Substitutions in a minibinder against the phage transcriptional regulator AlpA

The target is the phage transcriptional regulator AlpA from Nitrosomonadales.

Target sequence: MKLLKLPQVLGLTAKSRSTHYHEIKIGLMPPPVRLGEQSVAWVESEILAINAARISGQSDEQIKQLVKKLVSDRKELCGVAA

Starting binder sequence: DPLQDIIEELRRVKRKVADEPELVRYIDGMIDAIEDARRGMTPEVVEAADDRLMIALVALIEAGESEDIDRLLRLIVRAADAMQEELARNQ

This is the structural model for those sequences.
Amino acid sequence: MKLLKLPQVLGLTAKSRSTHYHEIKIGLMPPPVRLGEQSVAWVESEILAINAARISGQSDEQIKQLVKKLVSDRKELCGVAA
Amino acid sequence: DPLQDIIEELRRVKRKVADEPELVRYIDGMIDAIEDARRGMTPEVVEAADDRLMIALVALIEAGESEDIDRLLRLIVRAADAMQEELARNQ
């Protein structure tokens, strides 16, 4: 599981910085995970899933549901590590 | 100066919500992130400021919905854009 910083994410999604912020606000992009008190990153596989959904022509509503699932699935990572 | 304008707007919202200490704390964090970035506009400094602004963004989304929270979210986006533009001018 690879973690990405903002410039890597923007390069991967081909989106502007402001679009990325906006999409997190409205639920079209998974929020970052915390790396530390003042540091965040994005999960690469989640970003790639969003890319795949857009390439396949999914609607904004479908992408919002995918984001909810991706965030919810993060809880299973803790179970796997155990 | 777009970043100074954003700081001044943040200070105005801070005064309006002065009795909401959680919002005040998030606003102070945003001002500090912007001011730290202005001291040396490099890719590494802007990335650190983006991290701090993103933390504030997530916290504000979780805090709920209000006109003041919506204004703060817009200011975060403006700050991120303004820092990137200044970074690009500095090459």
């Amino acid at each position: 599981m690879k973690l990405l910083k903002l410039p890597q994410v923007l390069g991967l999604t081909a989106k502007s910085r402001s679009t990325h912020y906006h999409e997190i606000k409205i639920g079209l992009m998974p929020p970052p995970v915390r790396l530390g008190e003042q540091s965040v990153a994005w999960v690469e596989s989640e970003i790639l899933a969003i890319n795949a959904a857009r390439i396949s022509g999914q609607s904004d509503e479908q992408i919002k549901q995918l984001v909810k699932k991706l965030v919810s699935d993060r809880k299973e990572l803790c179970g796997v590590a155990a | 100066d777009p970043l100074q304008d954003i700081i001044e707007e943040l200070r105005r919202v801070k005064r309006k919500v002065a009795d909401e200490p959680e919002l005040v704390r998030y606003i102070d964090g945003m001002i500090d992130a912007i001011e730290d970035a202005r001291r040396g506009m490099t890719p590494e400094v802007v990335e650190a400021a983006d991290d701090r602004l993103m933390i504030a963004l997530v916290a504000l989304i979780e805090a709920g919905e209000s006109e003041d929270i919506d204004r703060l979210l817009r200011l975060i986006v403006r700050a991120a854009d303004a820092m990137q533009e200044e970074l690009a001018r500095n090459q």

Every structure and outcome here is a computed prediction, not a laboratory measurement.

1. Q: Is the I61F mutant predicted to bind more strongly or more weakly than the incumbent (the best design so far, here the starting binder)? A: More weakly. On binder helix 3, Ile61 rests against target Ile24 and Lys25, whereas phenylalanine touches only Lys25. Elsewhere, binder Leu57 meets target Tyr21 and binder Asp81 hydrogen-bonds to target Ser18, while binder Asp50 leaves target Leu6. A flat ring may fit this site less well than compact, branched isoleucine.

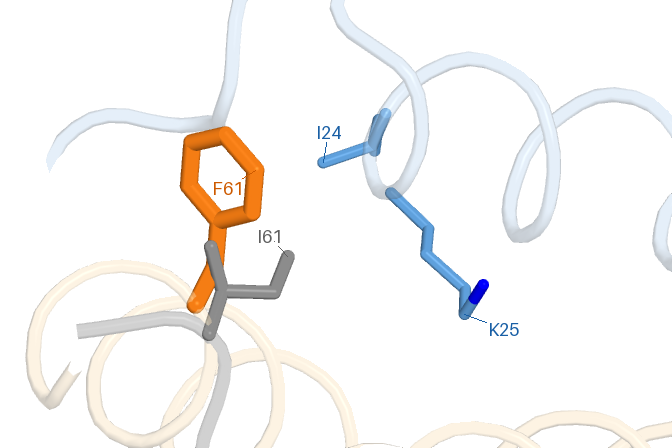
I61F beside target Ile24 and Lys25, with the old side chain gray, the new one orange and target residues blue. Here and below, any dashes link polar atoms that lie close in one sampled model; a bond that most other predictions lack is treated as absent in the text.

2. Q: Evaluate R52N with L73F: is the predicted binding better, worse or equivalent? A: About equivalent, so neither is kept. On binder helix 3, Arg52 lies against target Gln38, which the shorter asparagine only grazes. On helix 4, phenylalanine meets target Lys25 as leucine does, and binder Leu57 also picks up target Tyr21. Both substitutions may be tolerated, or their effects may cancel.

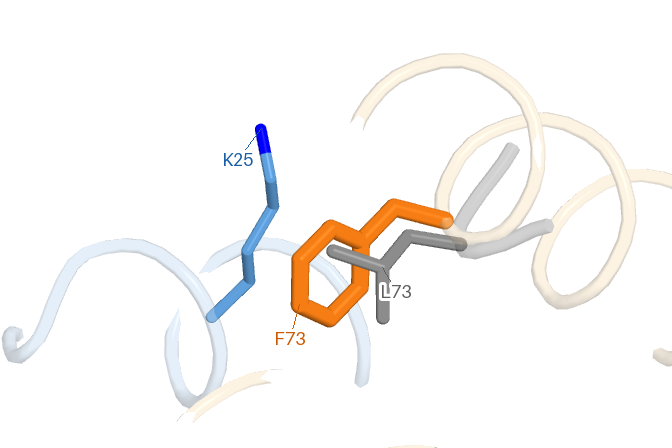
L73F beside target Lys25.

3. Q: What would you expect A80W to do to binding strength, if anything? A: Probably weaken it greatly. Ala80 on binder helix 4 sits against target Tyr21. Tryptophan still touches that ring, but binder Ile76 no longer does. This suggests that a small side chain leaves room for the tyrosine to settle against the helix.

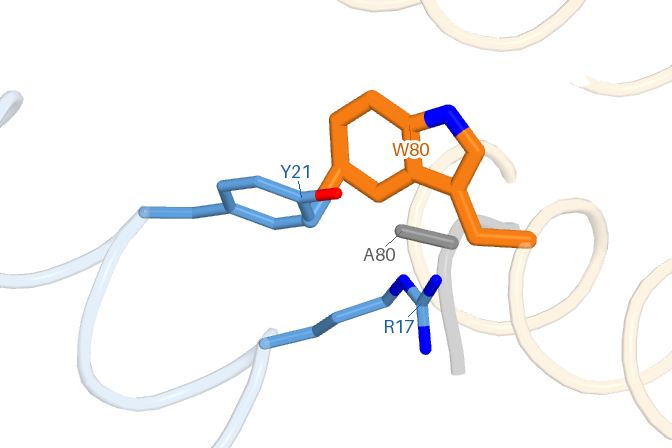
A80W with target Arg17 and Tyr21.

4. Q: With I55W, is the binder predicted to become less sticky toward the target? A: Yes, less sticky. Ile55 on binder helix 3 contacts target Arg34, Gln38 and Val40. Tryptophan keeps these, reaches target Glu37 and Ser39, and hydrogen-bonds to the Gly36 backbone. New polar contacts appear elsewhere too, but packing is lost between binder Asp51 and target Val40, and between binder Ile61 and target Ile24. The large ring may gain its contacts at the expense of the surrounding fit.

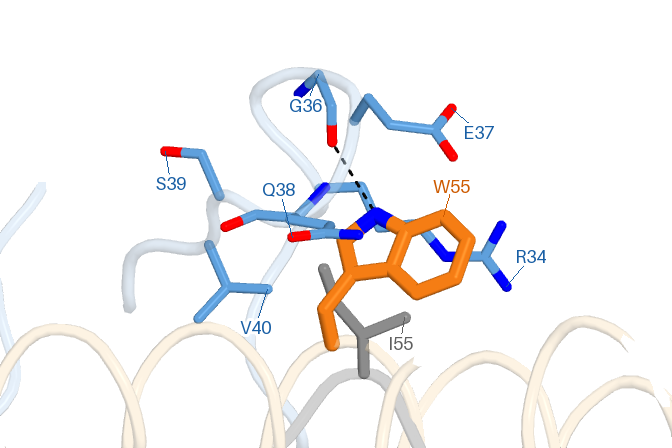
I55W with target Arg34 and Gly36 through Val40.

5. Q: Which better describes the mutant carrying D51Y and V58I: a stronger predicted binder than the incumbent, or a weaker one? A: A far weaker one. On the incumbent's helix 3, Asp51 forms a salt bridge with target Lys5 and lies against target Ser39 and Val40, while binder Val58 touches target Pro32. The mutant cannot be placed reliably on the target, so its contacts are unknown. Losing the charge pair is a plausible cause, but neither substitution is tested alone.

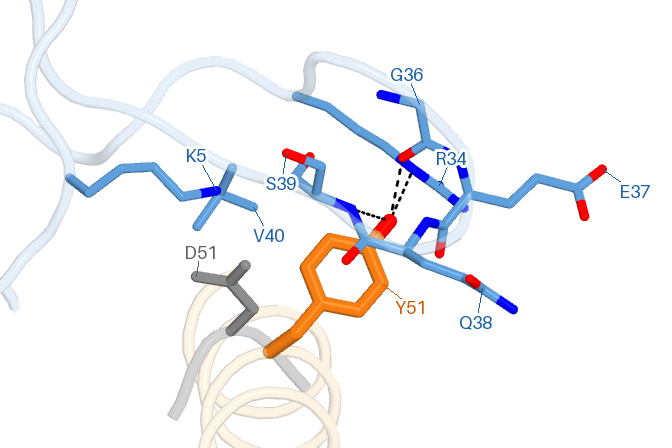
D51Y with target Lys5, Arg34 and Gly36 through Val40.

6. Q: Evaluate A59D: a better, worse or equivalent binder in the prediction? A: Roughly equivalent, and the incumbent stays. Ala59 on binder helix 3 has no consistent contact with the target, whereas aspartate forms a salt bridge with target Arg34. A charge pair at the edge of an interface may do little more than repay the cost of displacing water.

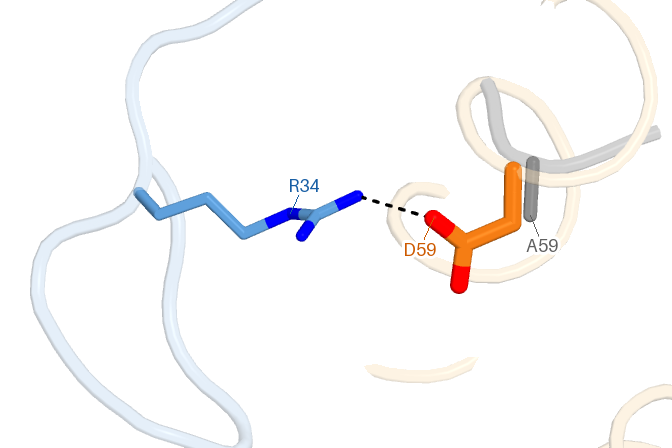
A59D beside target Arg34.

7. Q: Tell me plainly: is D50Y predicted to help or harm binding? A: Harm it. Asp50 on binder helix 3 touches target Leu6, forms a salt bridge with target Arg17 and hydrogen-bonds to target Tyr21. Tyrosine lies against Leu6 and Arg17 but gives up those polar interactions. A new hydrogen bond from binder Asp81 to target Ser18 apparently cannot make up for the missing carboxylate.

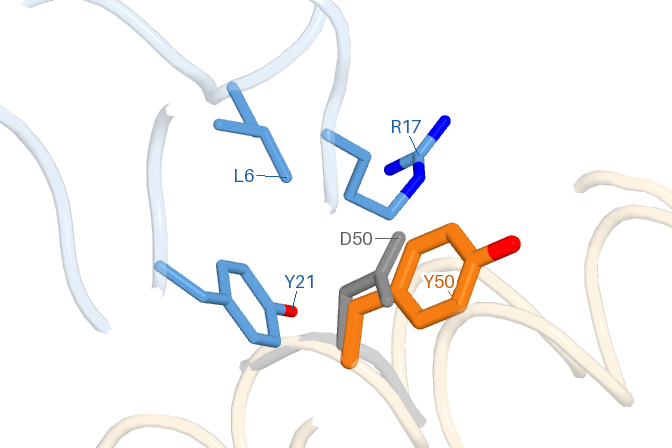
D50Y with target Leu6, Arg17 and Tyr21.

8. Q: Does the I55S mutant show enhanced predicted affinity over the incumbent? A: No, diminished. Serine trades isoleucine's packing against target Arg34, Gln38 and Val40 for hydrogen bonds to Arg34 and the target's Glu37 backbone. Binder Arg52 gains a hydrogen bond to Gln38, while binder Asp51 loses its packing against Val40. A medium-sized nonpolar side chain seems more useful here than bonds that water could also supply.

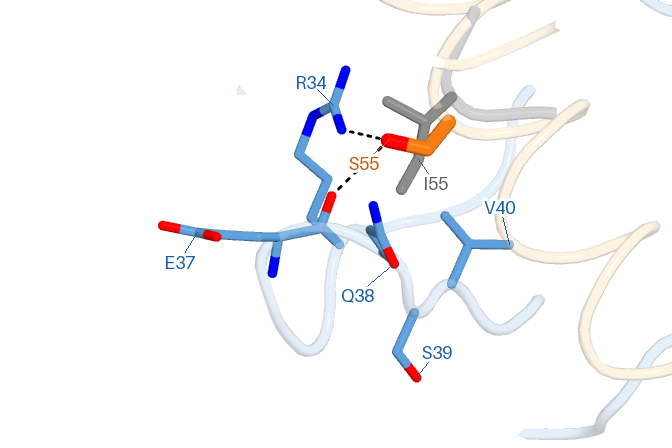
I55S with target Arg34 and Glu37 through Val40.

9. Q: Is the D50E mutant modelled as a stronger or a weaker binder than the incumbent? A: A stronger one, and it becomes the incumbent. Glutamate retains the contact with target Leu6, the salt bridge to target Arg17 and a hydrogen bond to target Tyr21, although the backbone hydrogen bond to Tyr21 goes. It also packs against Arg17 and Tyr21. The extra methylene probably improves reach and packing while preserving the charge.

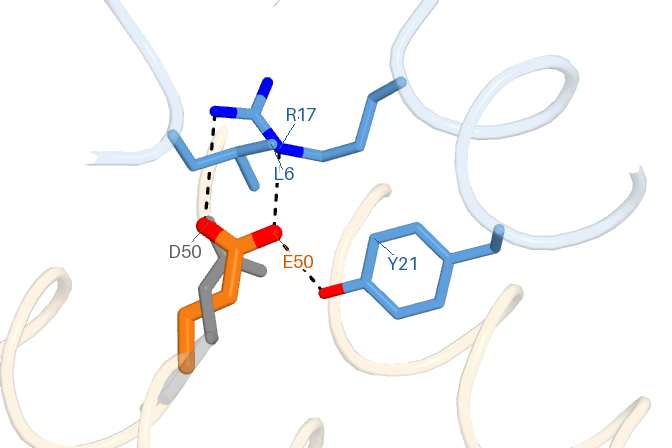
D50E with target Leu6, Arg17 and Tyr21.

10. Q: Evaluate I61E: is the computed binding better, worse or equivalent? A: Far worse than the incumbent, which now carries Glu50. At binder position 61, glutamate keeps contact with target Lys25 but loses target Ile24, and no salt bridge forms with the lysine. The likely cost is an unpaired charge beside a nonpolar patch.

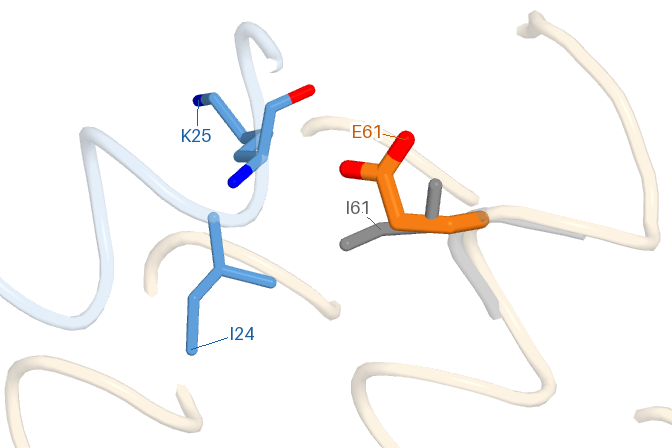
I61E beside target Ile24 and Lys25.

11. Q: What effect, if any, would you expect I61L to have on binding strength? A: It probably weakens it. Leucine touches target Ile24 and Lys25 just as isoleucine does, so the local contacts do not explain the result. Farther along the helix, binder Glu50 stops packing against target Tyr21, hinting that a different branch point alters how the helix sits.

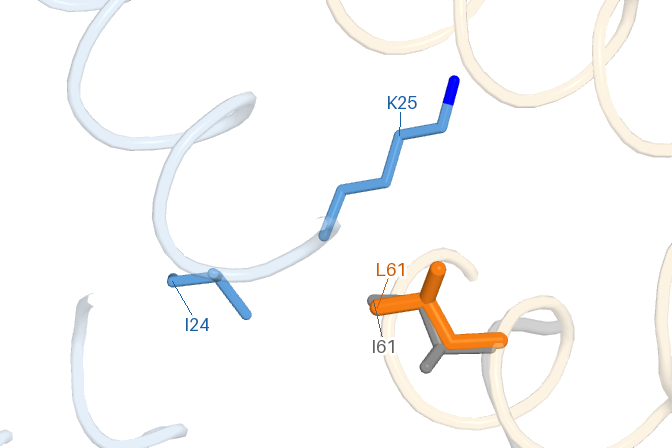
I61L beside target Ile24 and Lys25.

12. Q: Is D51W expected to make the binder less sticky toward the target? A: Yes, much less sticky. In the incumbent, Asp51 pairs with target Lys5, hydrogen-bonds to target Ser39 and nestles against Ser39 and Val40. With tryptophan, the prediction settles on no trustworthy arrangement. A bulky, uncharged ring presumably cannot stand in for a small acid against this target strand.

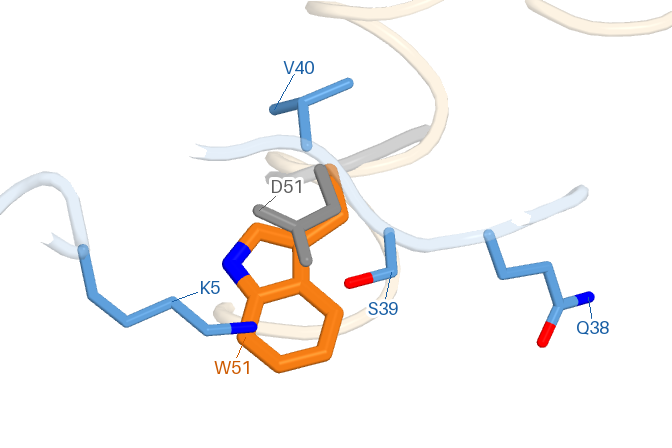
D51W with target Lys5, Gln38, Ser39 and Val40.

13. Q: Put plainly, does D51E help or harm predicted binding? A: It harms it severely. Glutamate keeps the salt bridge to target Lys5 and the packing against target Val40, and adds a hydrogen bond to the Val40 backbone. However, it loses both packing and hydrogen bonding with target Ser39. Charge alone seems insufficient: the extra length that suits binder position 50 appears to spoil the geometry at 51.

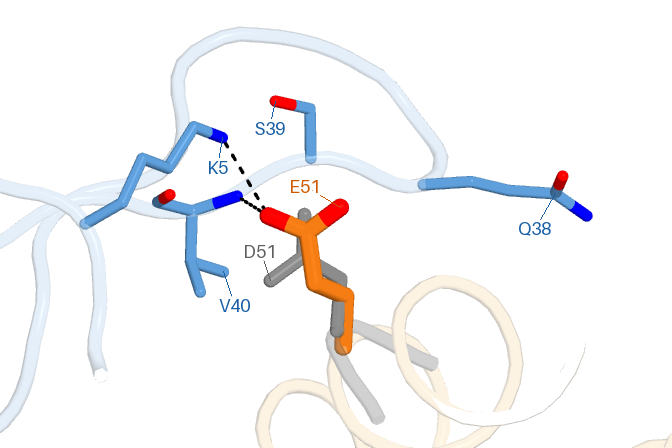
D51E with target Lys5, Gln38, Ser39 and Val40.

14. Q: Does the D51V mutant have higher computed affinity than the incumbent? A: No, far lower. Valine lies against target Gln38, Ser39 and Val40, but its side chain can neither pair with target Lys5 nor hydrogen-bond to Ser39. Neighbouring binder Glu50 also loses target Leu6 and Tyr21. Taken together, the substitutions at 51 suggest a need for both aspartate's charge and its short reach.

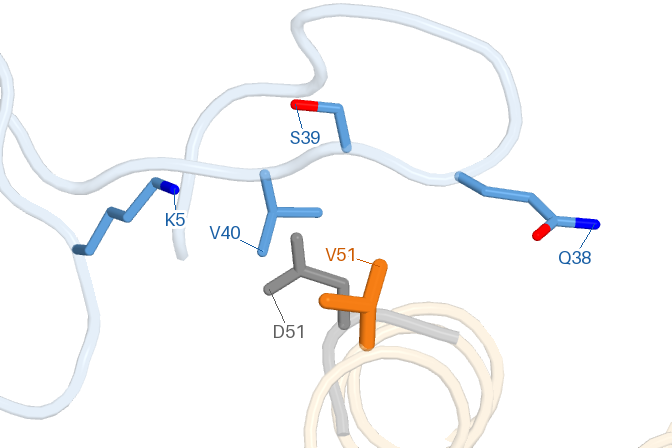
D51V with target Lys5, Gln38, Ser39 and Val40.

15. Q: Which better describes the R52S mutant: stronger or weaker in predicted binding? A: Weaker. Binder Arg52 leans on target Gln38, whereas serine makes no lasting contact with the target. Some reach toward Gln38 may be useful, although arginine may not be essential, since asparagine is tolerated alongside L73F in the starting binder.

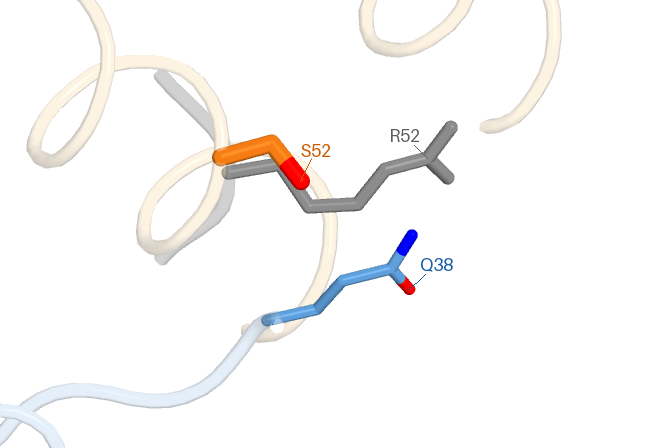
R52S beside target Gln38.

16. Q: Evaluate M54Y with I55N: a better, worse or equivalent predicted binder? A: Far worse. Met54 on binder helix 3 sits among target Tyr21, Ile24, Pro32, Val40 and Trp42, and tyrosine there loses Pro32 while reaching target Leu6. Binder Asn55 still touches target Arg34, but trades packing against target Gln38 and Val40 for hydrogen bonds to the Gly36 and Glu37 backbone. Binder Glu50 also loses Leu6 and Tyr21. A rigid ring at 54 or a polar group at 55 could be responsible, and this mutant cannot separate them.

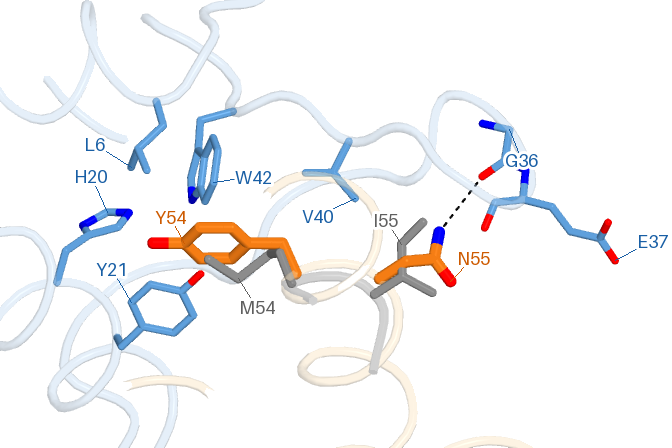
M54Y and I55N with target Leu6, His20, Tyr21, Gly36, Glu37, Val40 and Trp42.

17. Q: What would you expect V58L with Q84N to do to binding strength, if anything? A: Probably strengthen it, and both join Glu50 in the new incumbent. On binder helix 3, Leu58 keeps valine's contact with target Pro32. On binder helix 4, Gln84 now only packs against target Arg17, whereas Asn84 hydrogen-bonds to it as well. Binder Leu57 loses target Ile24. The larger leucine may cover the proline better, or the shorter amide may align better with the arginine, but neither can be credited alone.

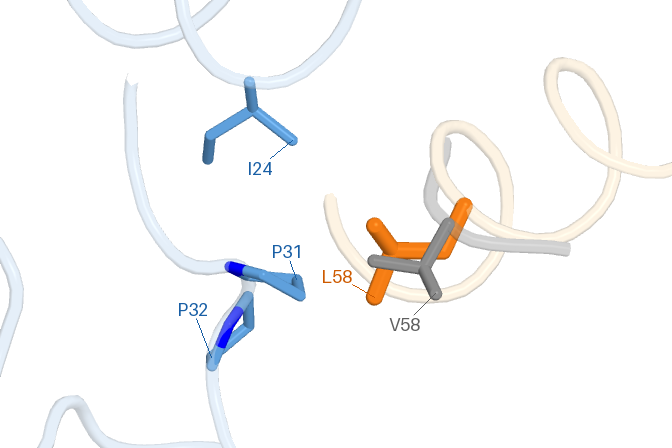
V58L with target Ile24, Pro31 and Pro32.

18. Q: With R52Q and N84Y, does the modelled binder become less sticky? A: Yes, much less. Binder Gln52 maintains packing against target Gln38 and adds a hydrogen bond to its backbone. Binder Tyr84 rests against target Arg17 but lacks asparagine's hydrogen bond. That loss, or the ring's bulk, could explain the drop, though removing the charge at 52 may also contribute.

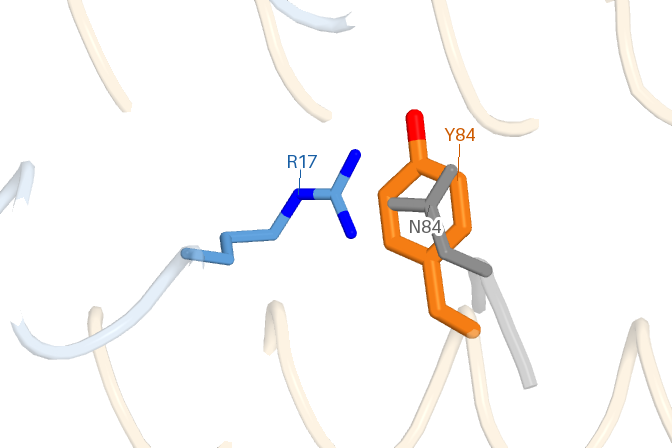
N84Y beside target Arg17.

19. Q: Tell me plainly whether E50D is expected to help or harm binding. A: Harm it greatly. Binder Glu50 packs against target Leu6, Arg17 and Tyr21, with a salt bridge to Arg17 and a hydrogen bond to Tyr21. Aspartate retains only the salt bridge, less than it manages in the starting binder. With Leu58 and Asn84 present, the binder seems to depend even more on glutamate's reach.

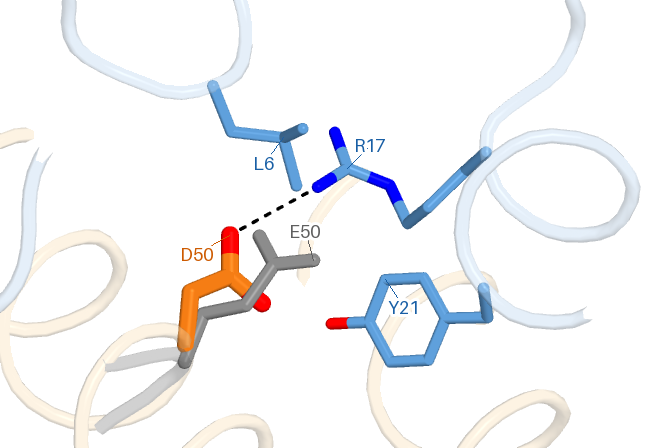
E50D with target Leu6, Arg17 and Tyr21.

The best design overall carries D50E, V58L and Q84N, and is predicted to bind far better than the starting binder, with a confidently modelled interface.

Final binder sequence: DPLQDIIEELRRVKRKVADEPELVRYIDGMIDAIEDARRGMTPEVVEAAEDRLMIALLALIEAGESEDIDRLLRLIVRAADAMNEELARNQ

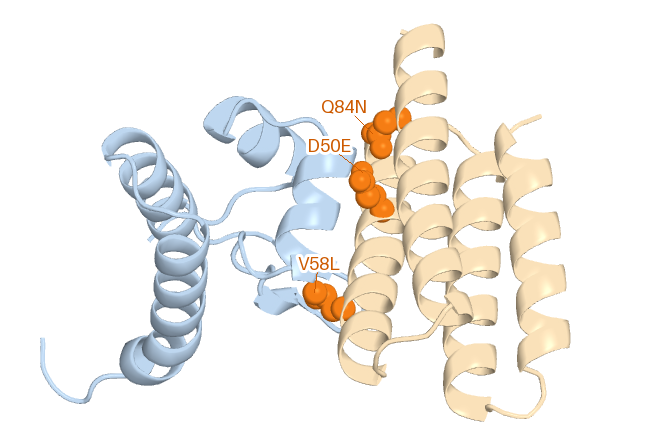
The whole final complex, with the target pale blue, the binder pale orange and side chains that differ from the start as orange spheres.

The predictions favor a binder whose helix 3 presents adjacent acids of different lengths. Position 50 suits glutamate, which spans target Leu6, Arg17 and Tyr21. Position 51 suits aspartate, which engages target Lys5, Ser39 and Val40, and every replacement tried there fares far worse. Beside them, binder Arg52 supplies reach toward target Gln38.

Farther along that helix, the favored side chains are nonpolar and moderate in size: binder Met54 in the pocket around target Tyr21 and Trp42, binder Ile55 against target Arg34 and Val40, binder Leu58 on target Pro32, and binder Ile61 against target Lys25. On helix 4, the predictions favor a small binder Ala80 against target Tyr21 and a hydrogen-bonding binder Asn84 at target Arg17. Leu58 and Asn84 are supported only as a pair, and Met54 is never varied alone.

The predictions argue against aromatic rings at binder positions 50, 51, 55, 61 and 80, polar replacements at 55 and 61, and serine at 52. They favor preserving side-chain length and shape at the core of this interface over simply adding hydrogen bonds or salt bridges.